# Tuning a minibinder against a Rhizobium hemerythrin-like protein

The starting design is a 64-residue helical minibinder that lays its first two helices against a hemerythrin-like domain-containing protein from an unclassified Rhizobium. Every structure and binding effect here is a computer prediction, not a measurement.

Target sequence: MQAVRLIHAGKMALCAELEDIADRLPGNVDELACLSLAERLLPGLRHAHAYEENVLFPLYDQIASYDRASLSTDRLRTEHVADAFFADDITAMLFELGHAGRLRDPETFGFMLRGFFEGLRRHVAFEVEHVAAVIADRTVRSLT

Starting binder: SKSMEKVIEILLNLAKNIIKKDPGISPEEVAEILDDVIDDFFGKLFTDEEKDIMRNRVIDFLQN

Here is the predicted structure of the unmutated complex.
Amino acid sequence: MQAVRLIHAGKMALCAELEDIADRLPGNVDELACLSLAERLLPGLRHAHAYEENVLFPLYDQIASYDRASLSTDRLRTEHVADAFFADDITAMLFELGHAGRLRDPETFGFMLRGFFEGLRRHVAFEVEHVAAVIADRTVRSLT
Amino acid sequence: SKSMEKVIEILLNLAKNIIKKDPGISPEEVAEILDDVIDDFFGKLFTDEEKDIMRNRVIDFLQN
């Protein structure tokens, strides 16, 4: 099983669902999709964060030598906290939108959604390139 | 080998961290996580026999 790839794919799938909701605003709301995503967004993100923080980042910290490893994973942990707070706000608005079929300010919600899922895409791309790839590279160097 | 022992040390340290962060986690769940780590990051560097040795060392640690 390729756990790290599944974690990153899960985050990208959440981004795609959020983008579909944002694309439908202000008027063509899929209420069941909103409620379904509201229930899954934060738990899905927390599941990914737990793997990254308890497995991926500690592995990186052991394998990457000296001054870069600590600094890069500290930033990513900070981003996880911010993303979780942002996802909590989005979850509340998804529940409102899914129950009421509308929001007072759907344009602002659209901007929130896009800010979130574009930021999350960039976060995943950074982890793939600068954490997962570095573990693999340093493992070869360390062991040969 | 020396390389395999280095990886085993990394895996055991990771196991300790996982248990510290989630004390209720079962040994089976920890072993499954570390099996994925072996496959994801170390799988191409070692033979199937060597990977089995690593897995057994992790299991032995988790049982103690």
């Amino acid at each position: 099983m390729q756990a790290v790839r599944l974690i990153h794919a899960g985050k990208m799938a959440l981004c795609a669902e959020l983008e579909d909701i944002a694309d439908r605003l202000p008027g063509n709301v899929d209420e069941l999709a909103c409620l379904s995503l509201a229930e899954r967004l934060l738990p899905g993100l927390r599941h990914a964060h737990a793997y990254e923080e308890n497995v991926l980042f500690p592995l990186y910290d052991q394998i990457a030598s000296y001054d870069r490893a600590s600094l890069s994973t500290d930033r990513l942990r900070t981003e996880h906290v911010a993303d979780a707070f942002f996802a909590d706000d989005i979850t509340a608005m998804l529940f409102e939108l899914g129950h009421a079929g509308r929001l007072r300010d759907p344009e602002t919600f659209g901007f929130m959604l896009r800010g979130f899922f574009e930021g999350l895409r960039r976060h995943v791309a950074f982890e793939v390139e600068h954490v997962a790839a570095v573990i693999a590279d340093r493992t070869v160097r360390s062991l040969t | 080998s020396k390389s395999m022992e280095k990886v085993i040390e990394i895996l055991l340290n990771l196991a300790k961290n996982i248990i510290k962060k989630d004390p209720g986690i079962s040994p089976e769940e920890v072993a499954e996580i570390l099996d994925d780590v072996i496959d994801d990051f170390f799988g191409k560097l070692f033979t199937d026999e060597e990977k089995d040795i690593m897995r057994n060392r992790v299991i032995d640690f988790l049982q103690n």

Helix 1 runs past the target's Leu143, Gln62, Val55 and Asn54. Helix 2 sets Asp36 and Asp40 by the start of the target chain, and Phe41, Phe42 and Leu45 against a largely hydrophobic surface that includes the target's Leu59, Ile135 and Val140. Swaps are always in the binder, and each design is built from and compared with the working design, the best one so far.

1. Asn13→His/Leu14→Phe changes helix 1, where Asn13 hydrogen-bonds to the target's Gln62 and Leu14 rests on the target's Val55. If this pair is tested, it should come out far behind the starting design. The complex has no reliable predicted arrangement. The new rings may crowd the interface, though either swap could be responsible.

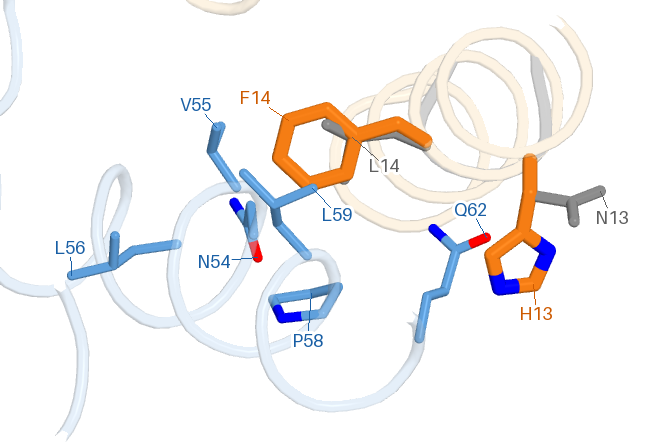
Asn13→His/Leu14→Phe near the target's Val55, Leu59 and Gln62, with old side chains gray, new ones orange and target residues blue. In every panel, a dashed line is a polar contact in that particular model; some don't hold up in repeat predictions, and the text doesn't count them.

2. Ile33→Asp/Phe42→Arg replaces an isoleucine touching the target's Val55 and a ring lying against the target's Leu59, Ile63 and Thr139. With these swaps, the modelled complex seems much more loosely bound. No trustworthy placement emerges. Burying a charge against nonpolar side chains is costly, and one or both positions may pay that price.

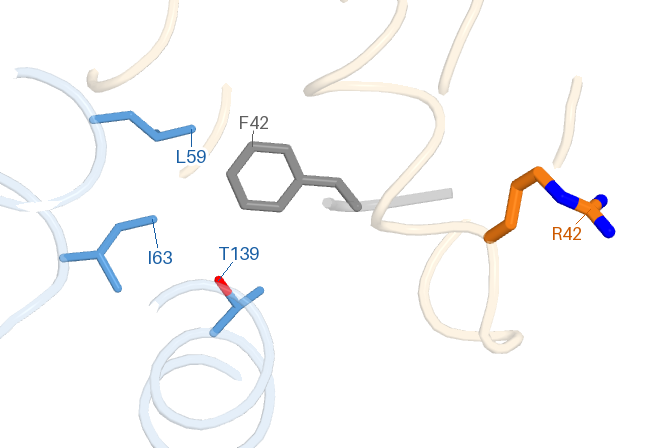
Phe42→Arg with the target's Leu59, Ile63 and Thr139.

3. Asn13→Ala/Phe41→Tyr alters the binder's hydrogen-bond partner for target Gln62, along with a ring nestled among the target's Val4, Leu56, Leu59, Ala132 and Ile135. Once both are in the sequence, predicted affinity is far lower. The binder's position becomes uncertain. Tyrosine's hydroxyl may be unwelcome in that greasy pocket, but alanine also gives up a hydrogen bond.

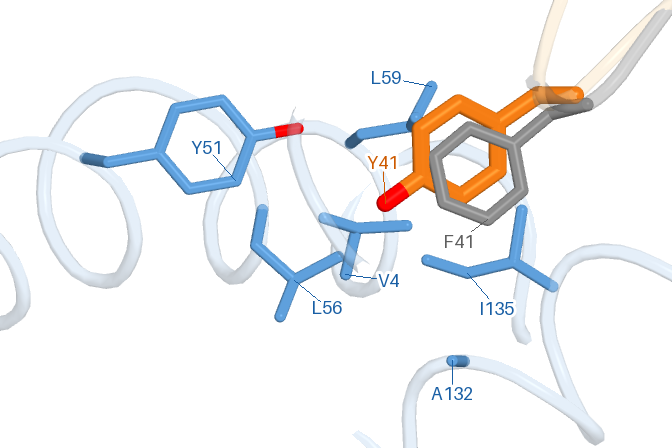
Phe41→Tyr among the target's Val4, Leu56, Leu59 and Ile135.

4. Asp40→Gln changes a residue that touches the target's Gln2 and Val4 and hydrogen-bonds to the target backbone at Ala3 and Val4. If tested, it should come out behind the working design. The binder docks differently, with Gln40 against the target's Glu79 and its backbone bonded to the target's Arg122. Aspartate suits the exposed backbone NH groups at the start of a helix, and the longer glutamine may hold that spot less well.

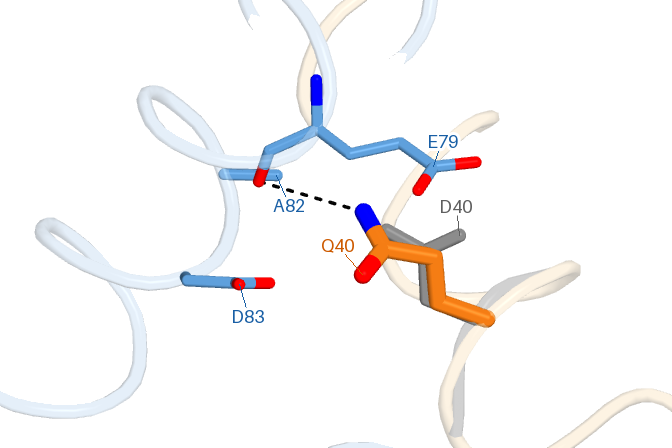
Asp40→Gln with the target's Glu79, Ala82 and Asp83.

5. Asp36→Val replaces an aspartate resting on the target's Ala3. With this swap, the predicted complex seems more loosely bound. The binder again relocates, bringing Val36 to the target's Arg75, Thr78, Glu79 and Ala82. A polar side chain here may help favor the original site, and valine is also a poor helix former.

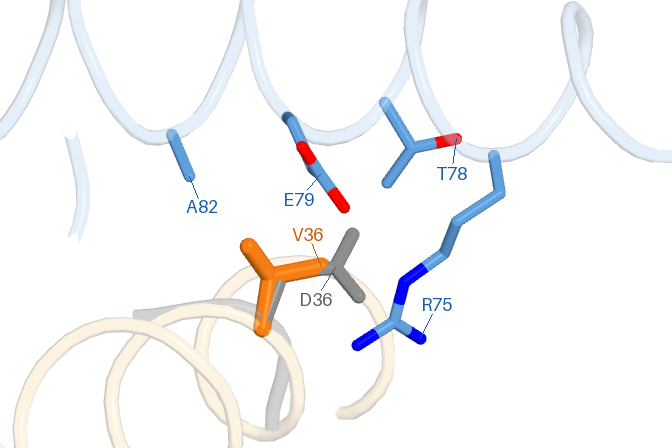
Asp36→Val with the target's Arg75, Thr78, Glu79 and Ala82.

6. Asp40→Glu/Phe42→Arg lengthens the acid bonded to the target backbone at Ala3 and Val4, and replaces the ring against the target's Leu59, Ile63 and Thr139. Once these are in, predicted affinity is about unchanged, and the working design stays. The binder shifts: Glu40 bonds to the backbone of target Met1, Asp36 bonds to that of target Gln2, and Arg42 has no lasting partner. Phe41 loses the target's Val4 and Leu56, so the new bonds may offset lost packing. Arginine's tolerance here casts suspicion on Ile33→Asp in design 2, without proving it.

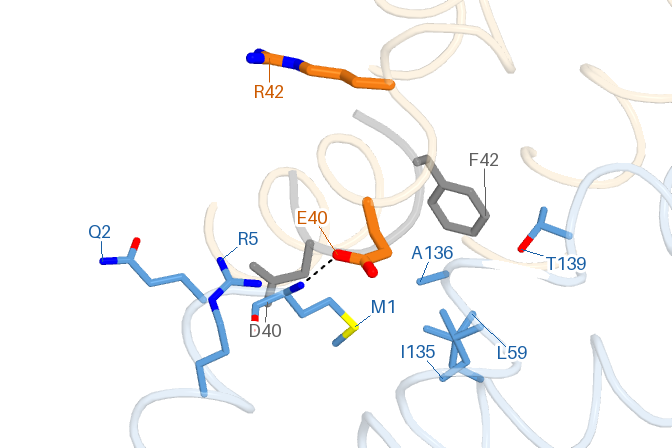
Asp40→Glu/Phe42→Arg with the target's Met1, Gln2, Leu59 and Thr139.

7. Asp39→Glu extends a side chain that only grazes the target's Met1. If tested, it should come out level with the working design, and it is not kept. Glu39 finds no steady partner, while the binder's Phe42 gains target Leu143 and its Asp40 loses target Val4. This side chain probably contributes little.

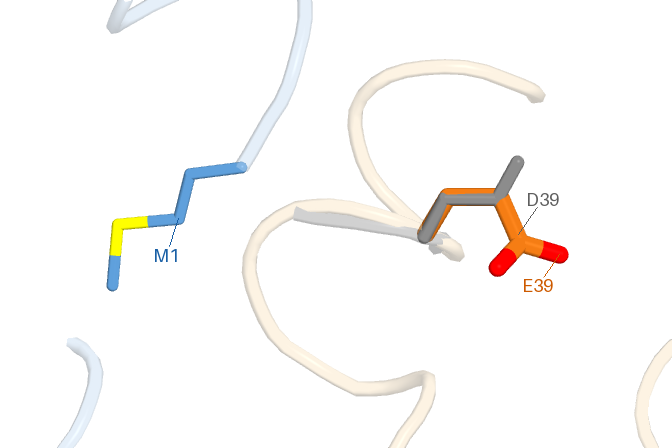
Asp39→Glu near the target's Met1.

8. Phe41→Met changes the ring held among the target's Val4, Leu56, Leu59, Ala132 and Ile135. With methionine, the modelled complex seems far more loosely bound. No dependable binding arrangement is found. Since this swap stands alone, it suggests that hydrophobicity is not enough, and that the pocket favors phenylalanine's broad, rigid shape.

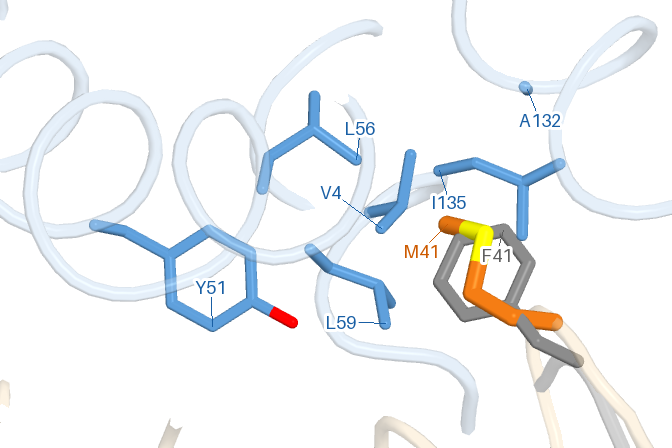
Phe41→Met among the target's Val4, Leu56, Leu59 and Ile135.

9. Asp39→Pro returns to the helix 2 residue that brushes the target's Met1. Once proline is in the sequence, expected affinity is much lower. The binder cannot be placed with confidence. Glutamate was tolerated, so the backbone is the likely problem: proline lacks the NH a helix needs and could distort the turn leading to the binder's Phe41.

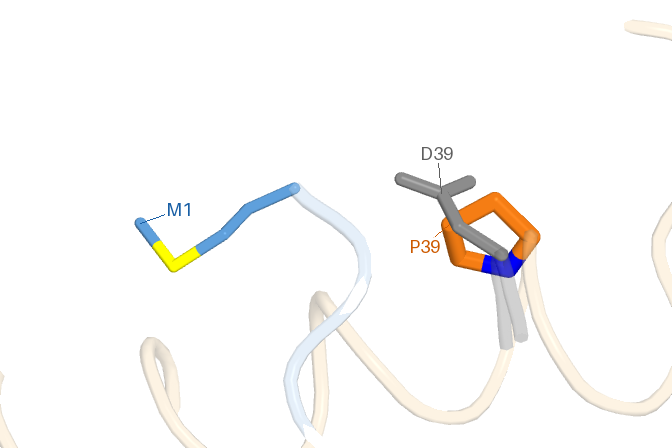
Asp39→Pro near the target's Met1.

10. Ile10→Leu/Asp36→Ile changes residues that lie against the target's Gln62 and Ala3, respectively. If the pair is tested, it should come out far behind the working design. The docking is too uncertain to read contacts from. Isoleucine at 36 resembles the unfavorable valine of design 5, although Leu10 may share the blame.

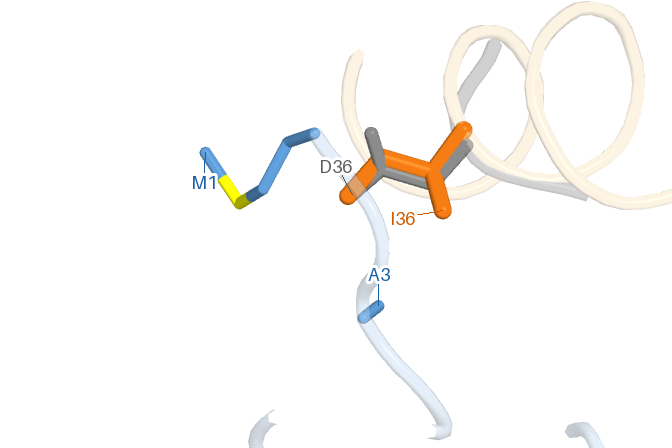
Asp36→Ile near the target's Met1 and Ala3.

11. Ile18→Leu/Asn56→Asp combines a residue touching the target's Val55 with a helix 3 residue that has no regular target contact. With both, the predicted complex seems more tightly bound, and this becomes the working design. Leu18 now leans on the target's Asn54, which loses its hydrogen bond with the binder's Asn17 and its contact with the binder's Lys21. Asp56 stays clear of the target. These contacts do not explain the gain, and neither swap can be credited alone.

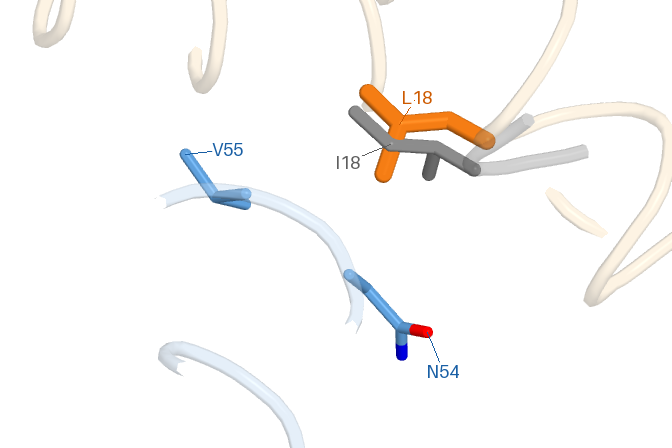
Ile18→Leu with the target's Asn54 and Val55.

12. Ile33→Leu/Leu45→Ile exchanges isomers at positions touching the target's Val55 and Val140, respectively. Once both are in, predicted affinity is lower. Yet Leu33 adds the target's Tyr51, and Ile45 adds the target's Thr139 and Thr144. The wider contact does not account for the loss, and the altered branching may simply fit less comfortably.

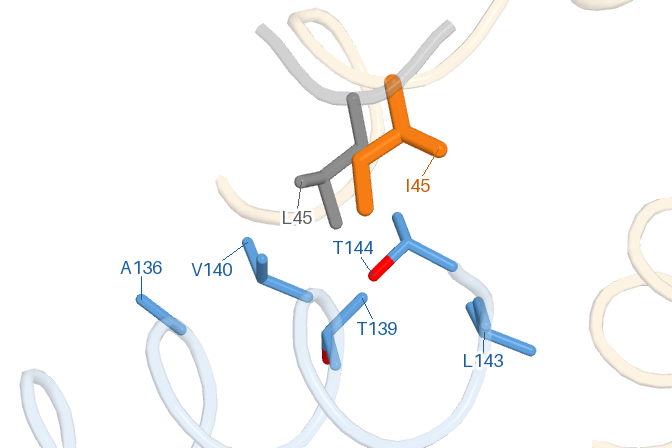
Leu45→Ile with the target's Thr139, Val140 and Thr144.

13. Ile10→Asn/Asn17→Met changes one residue lying against target Gln62 and another that skims the target's Asn54 and Pro58. If tested, this design should come out behind the working design. Asn10 keeps a backbone hydrogen bond to target Gln62 but loses the packing, and Met17 settles on target Pro58. The binder's Lys21 gains a bond to target Asn54, while its Phe42 leaves target Leu59. The lost nonpolar contact plausibly outweighs the additions.

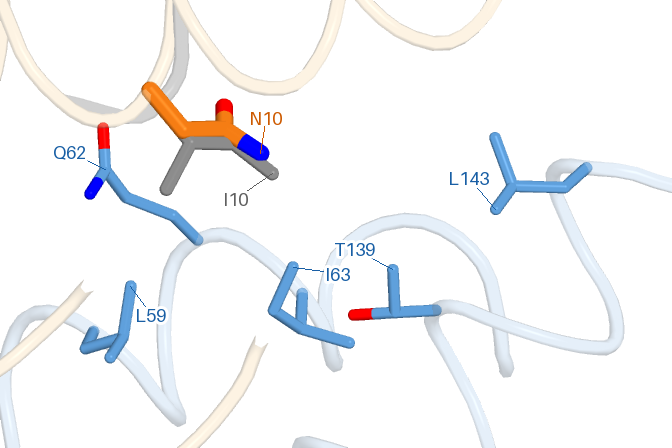
Ile10→Asn with the target's Leu59, Gln62 and Ile63.

14. Leu14→Thr/Asp40→Asn replaces the leucine on the target's Val55 and the aspartate now hydrogen-bonded to the target's Gln2 and Ala3. With these swaps, the modelled complex seems more loosely bound. Thr14 trades target Val55 for a hydrogen bond to target Gln62, and Asn40 touches target Gln2 without the old bonds. The binder's Asn17 and Lys21 regain target Asn54, apparently too little to make up for those losses.

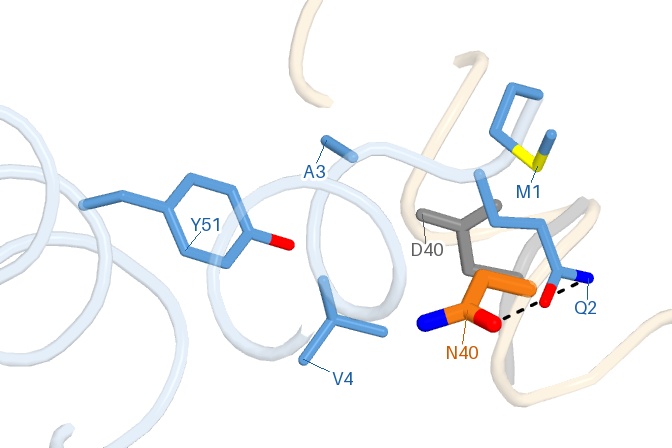
Asp40→Asn with the target's Gln2, Ala3 and Val4.

15. Val37→Phe enlarges a residue in light contact with the target's Val55 and Leu59. Once it is in the sequence, predicted affinity is far lower. No convincing complex results. Light contact need not mean spare room, and the ring probably crowds either the target or the binder's own helices.

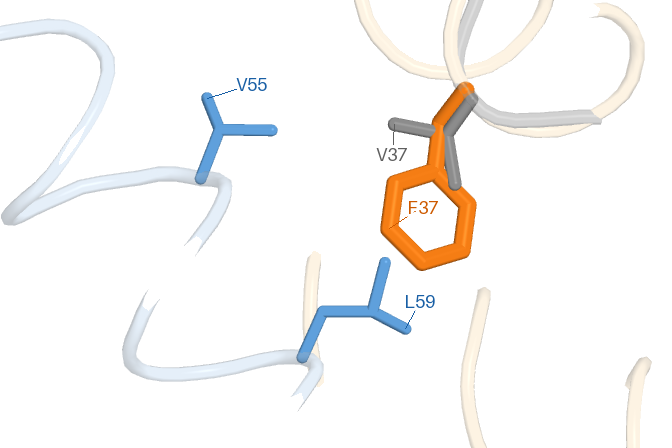
Val37→Phe near the target's Val55 and Leu59.

16. Glu9→Thr/Leu45→Glu changes a residue just reaching the target's Gln62 and the leucine on the target's Val140. If tested, the pair should come out level with the working design, which stays. Thr9 remains marginal, Glu45 touches the target's Thr139 and Val140, and the binder's Ile10 picks up target Tyr66. Position 45 may be exposed enough for glutamate to pack its carbons while keeping its charge in water.

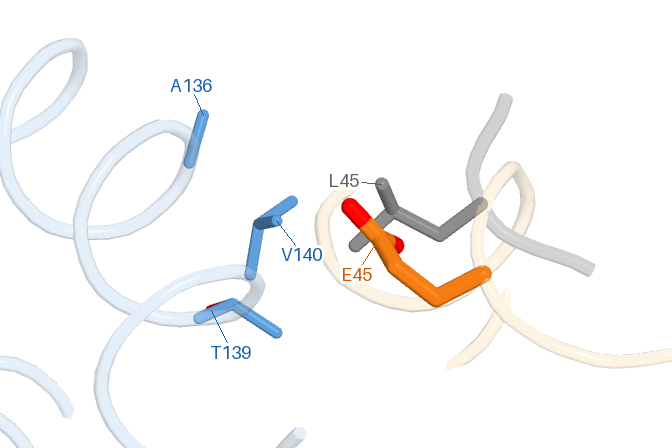
Leu45→Glu with the target's Ala136, Thr139 and Val140.

17. Ser3→Ile changes a residue that initially hydrogen-bonded to the backbone of target Leu143 but has no stable contact in the working design. With isoleucine, the predicted complex seems much more tightly bound, and the swap is carried forward. Ile3 covers the target's Val140 and Leu143, while the binder's Val37 gains target Leu59 and its Phe42 gains target Ala136. Burying that nonpolar patch likely secures the start of helix 1 and helps seat helix 2.

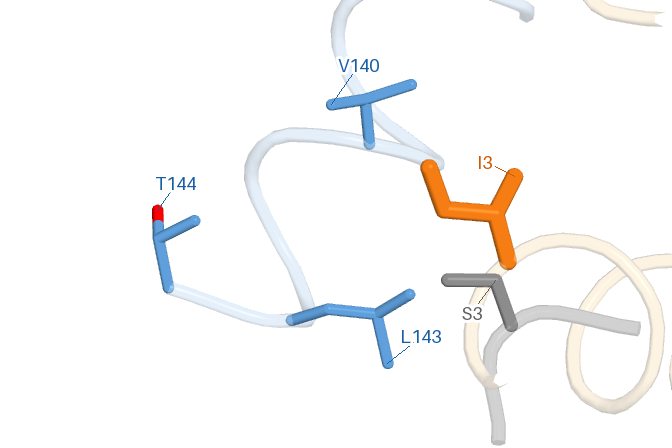
Ser3→Ile with the target's Val140, Leu143 and Thr144.

18. Leu14→Val/Phe42→Ala shrinks the residue on the target's Val55 and the ring now spanning the target's Leu59, Ile135, Ala136 and Thr139. Once both are in, expected affinity is much lower. The binder has no well-defined placement. Removing this much hydrophobic bulk probably leaves gaps, though the two swaps cannot be judged separately.

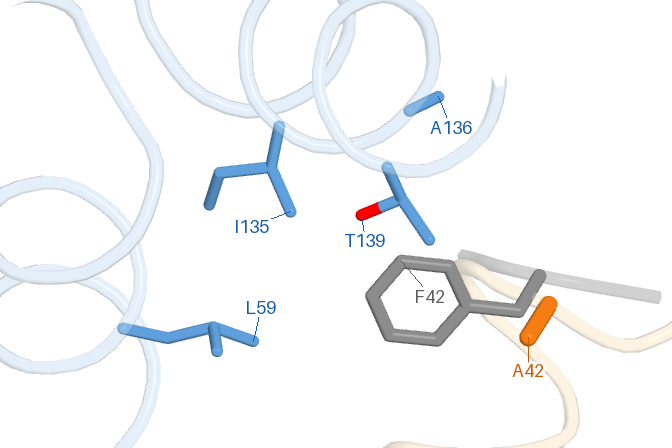
Phe42→Ala with the target's Leu59, Ile135, Ala136 and Thr139.

19. Lys2→Gln/Asp40→Ser changes a lysine grazing the target's Leu143 and the aspartate bonded to the target backbone at Ala3 and Val4. If tested, this design should come out ahead, so it becomes the working design. The binder's Gln2 rests on target Leu143, Ser40 touches target Gln2, and the binder's Asp36 takes over hydrogen bonding to the backbone of target Ala3. That handover may make the acid at 40 dispensable, but the gain belongs to the pair.

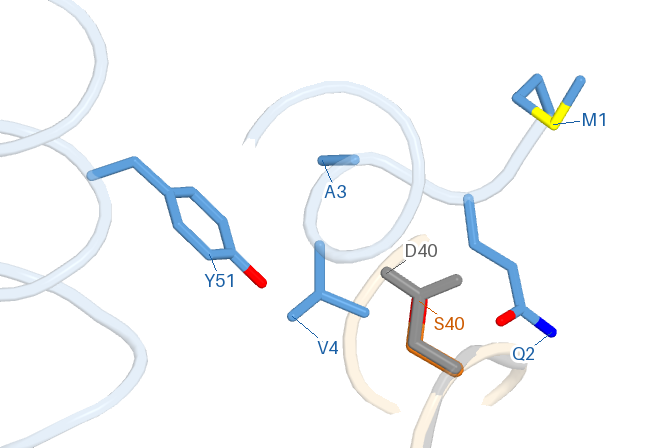
Asp40→Ser with the target's Gln2, Ala3 and Val4.

The best design overall is design 19, which carries Lys2→Gln/Ser3→Ile/Ile18→Leu/Asp40→Ser/Asn56→Asp. It is predicted to bind far better than the start, with a confidently modelled interface.

Final binder: SQIMEKVIEILLNLAKNLIKKDPGISPEEVAEILDDVIDSFFGKLFTDEEKDIMRDRVIDFLQN

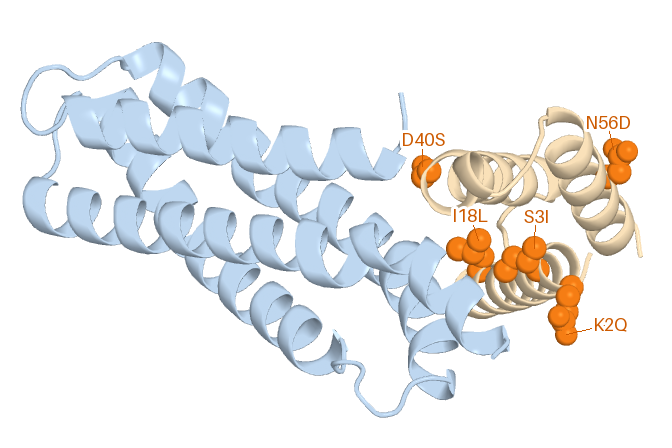
The whole final complex, with the target pale blue, the binder pale orange and side chains that differ from the start as orange spheres.

For this target, the predictions favor a well-fitted hydrophobic center. The binder's Phe41 fills the pocket around the target's Val4, Leu56, Leu59, Ala132 and Ile135, and Phe42 lies alongside, though it proved replaceable in one shifted arrangement. Isoleucine at binder position 3, covering the target's Val140 and Leu143, gives the clearest predicted gain from a single swap. Aliphatic side chains at binder positions 10, 14 and 33 also appear preferred, on the evidence of paired swaps, and position 37 seems to need a small one.

At the rim, the predictions favor a short polar side chain that can bond to the target backbone at Ala3, supplied by the binder's Asp40 at first and Asp36 in the end. The binder's Asn13 and Lys21 add hydrogen bonds to the target's Gln62 and Asn54, while positions 39 and 45 tolerate glutamate. The models argue against methionine at 41, a ring at 37, valine at 36, glutamine at 40 and proline at 39, and they give no reason to think that extra contacts alone make a better binder.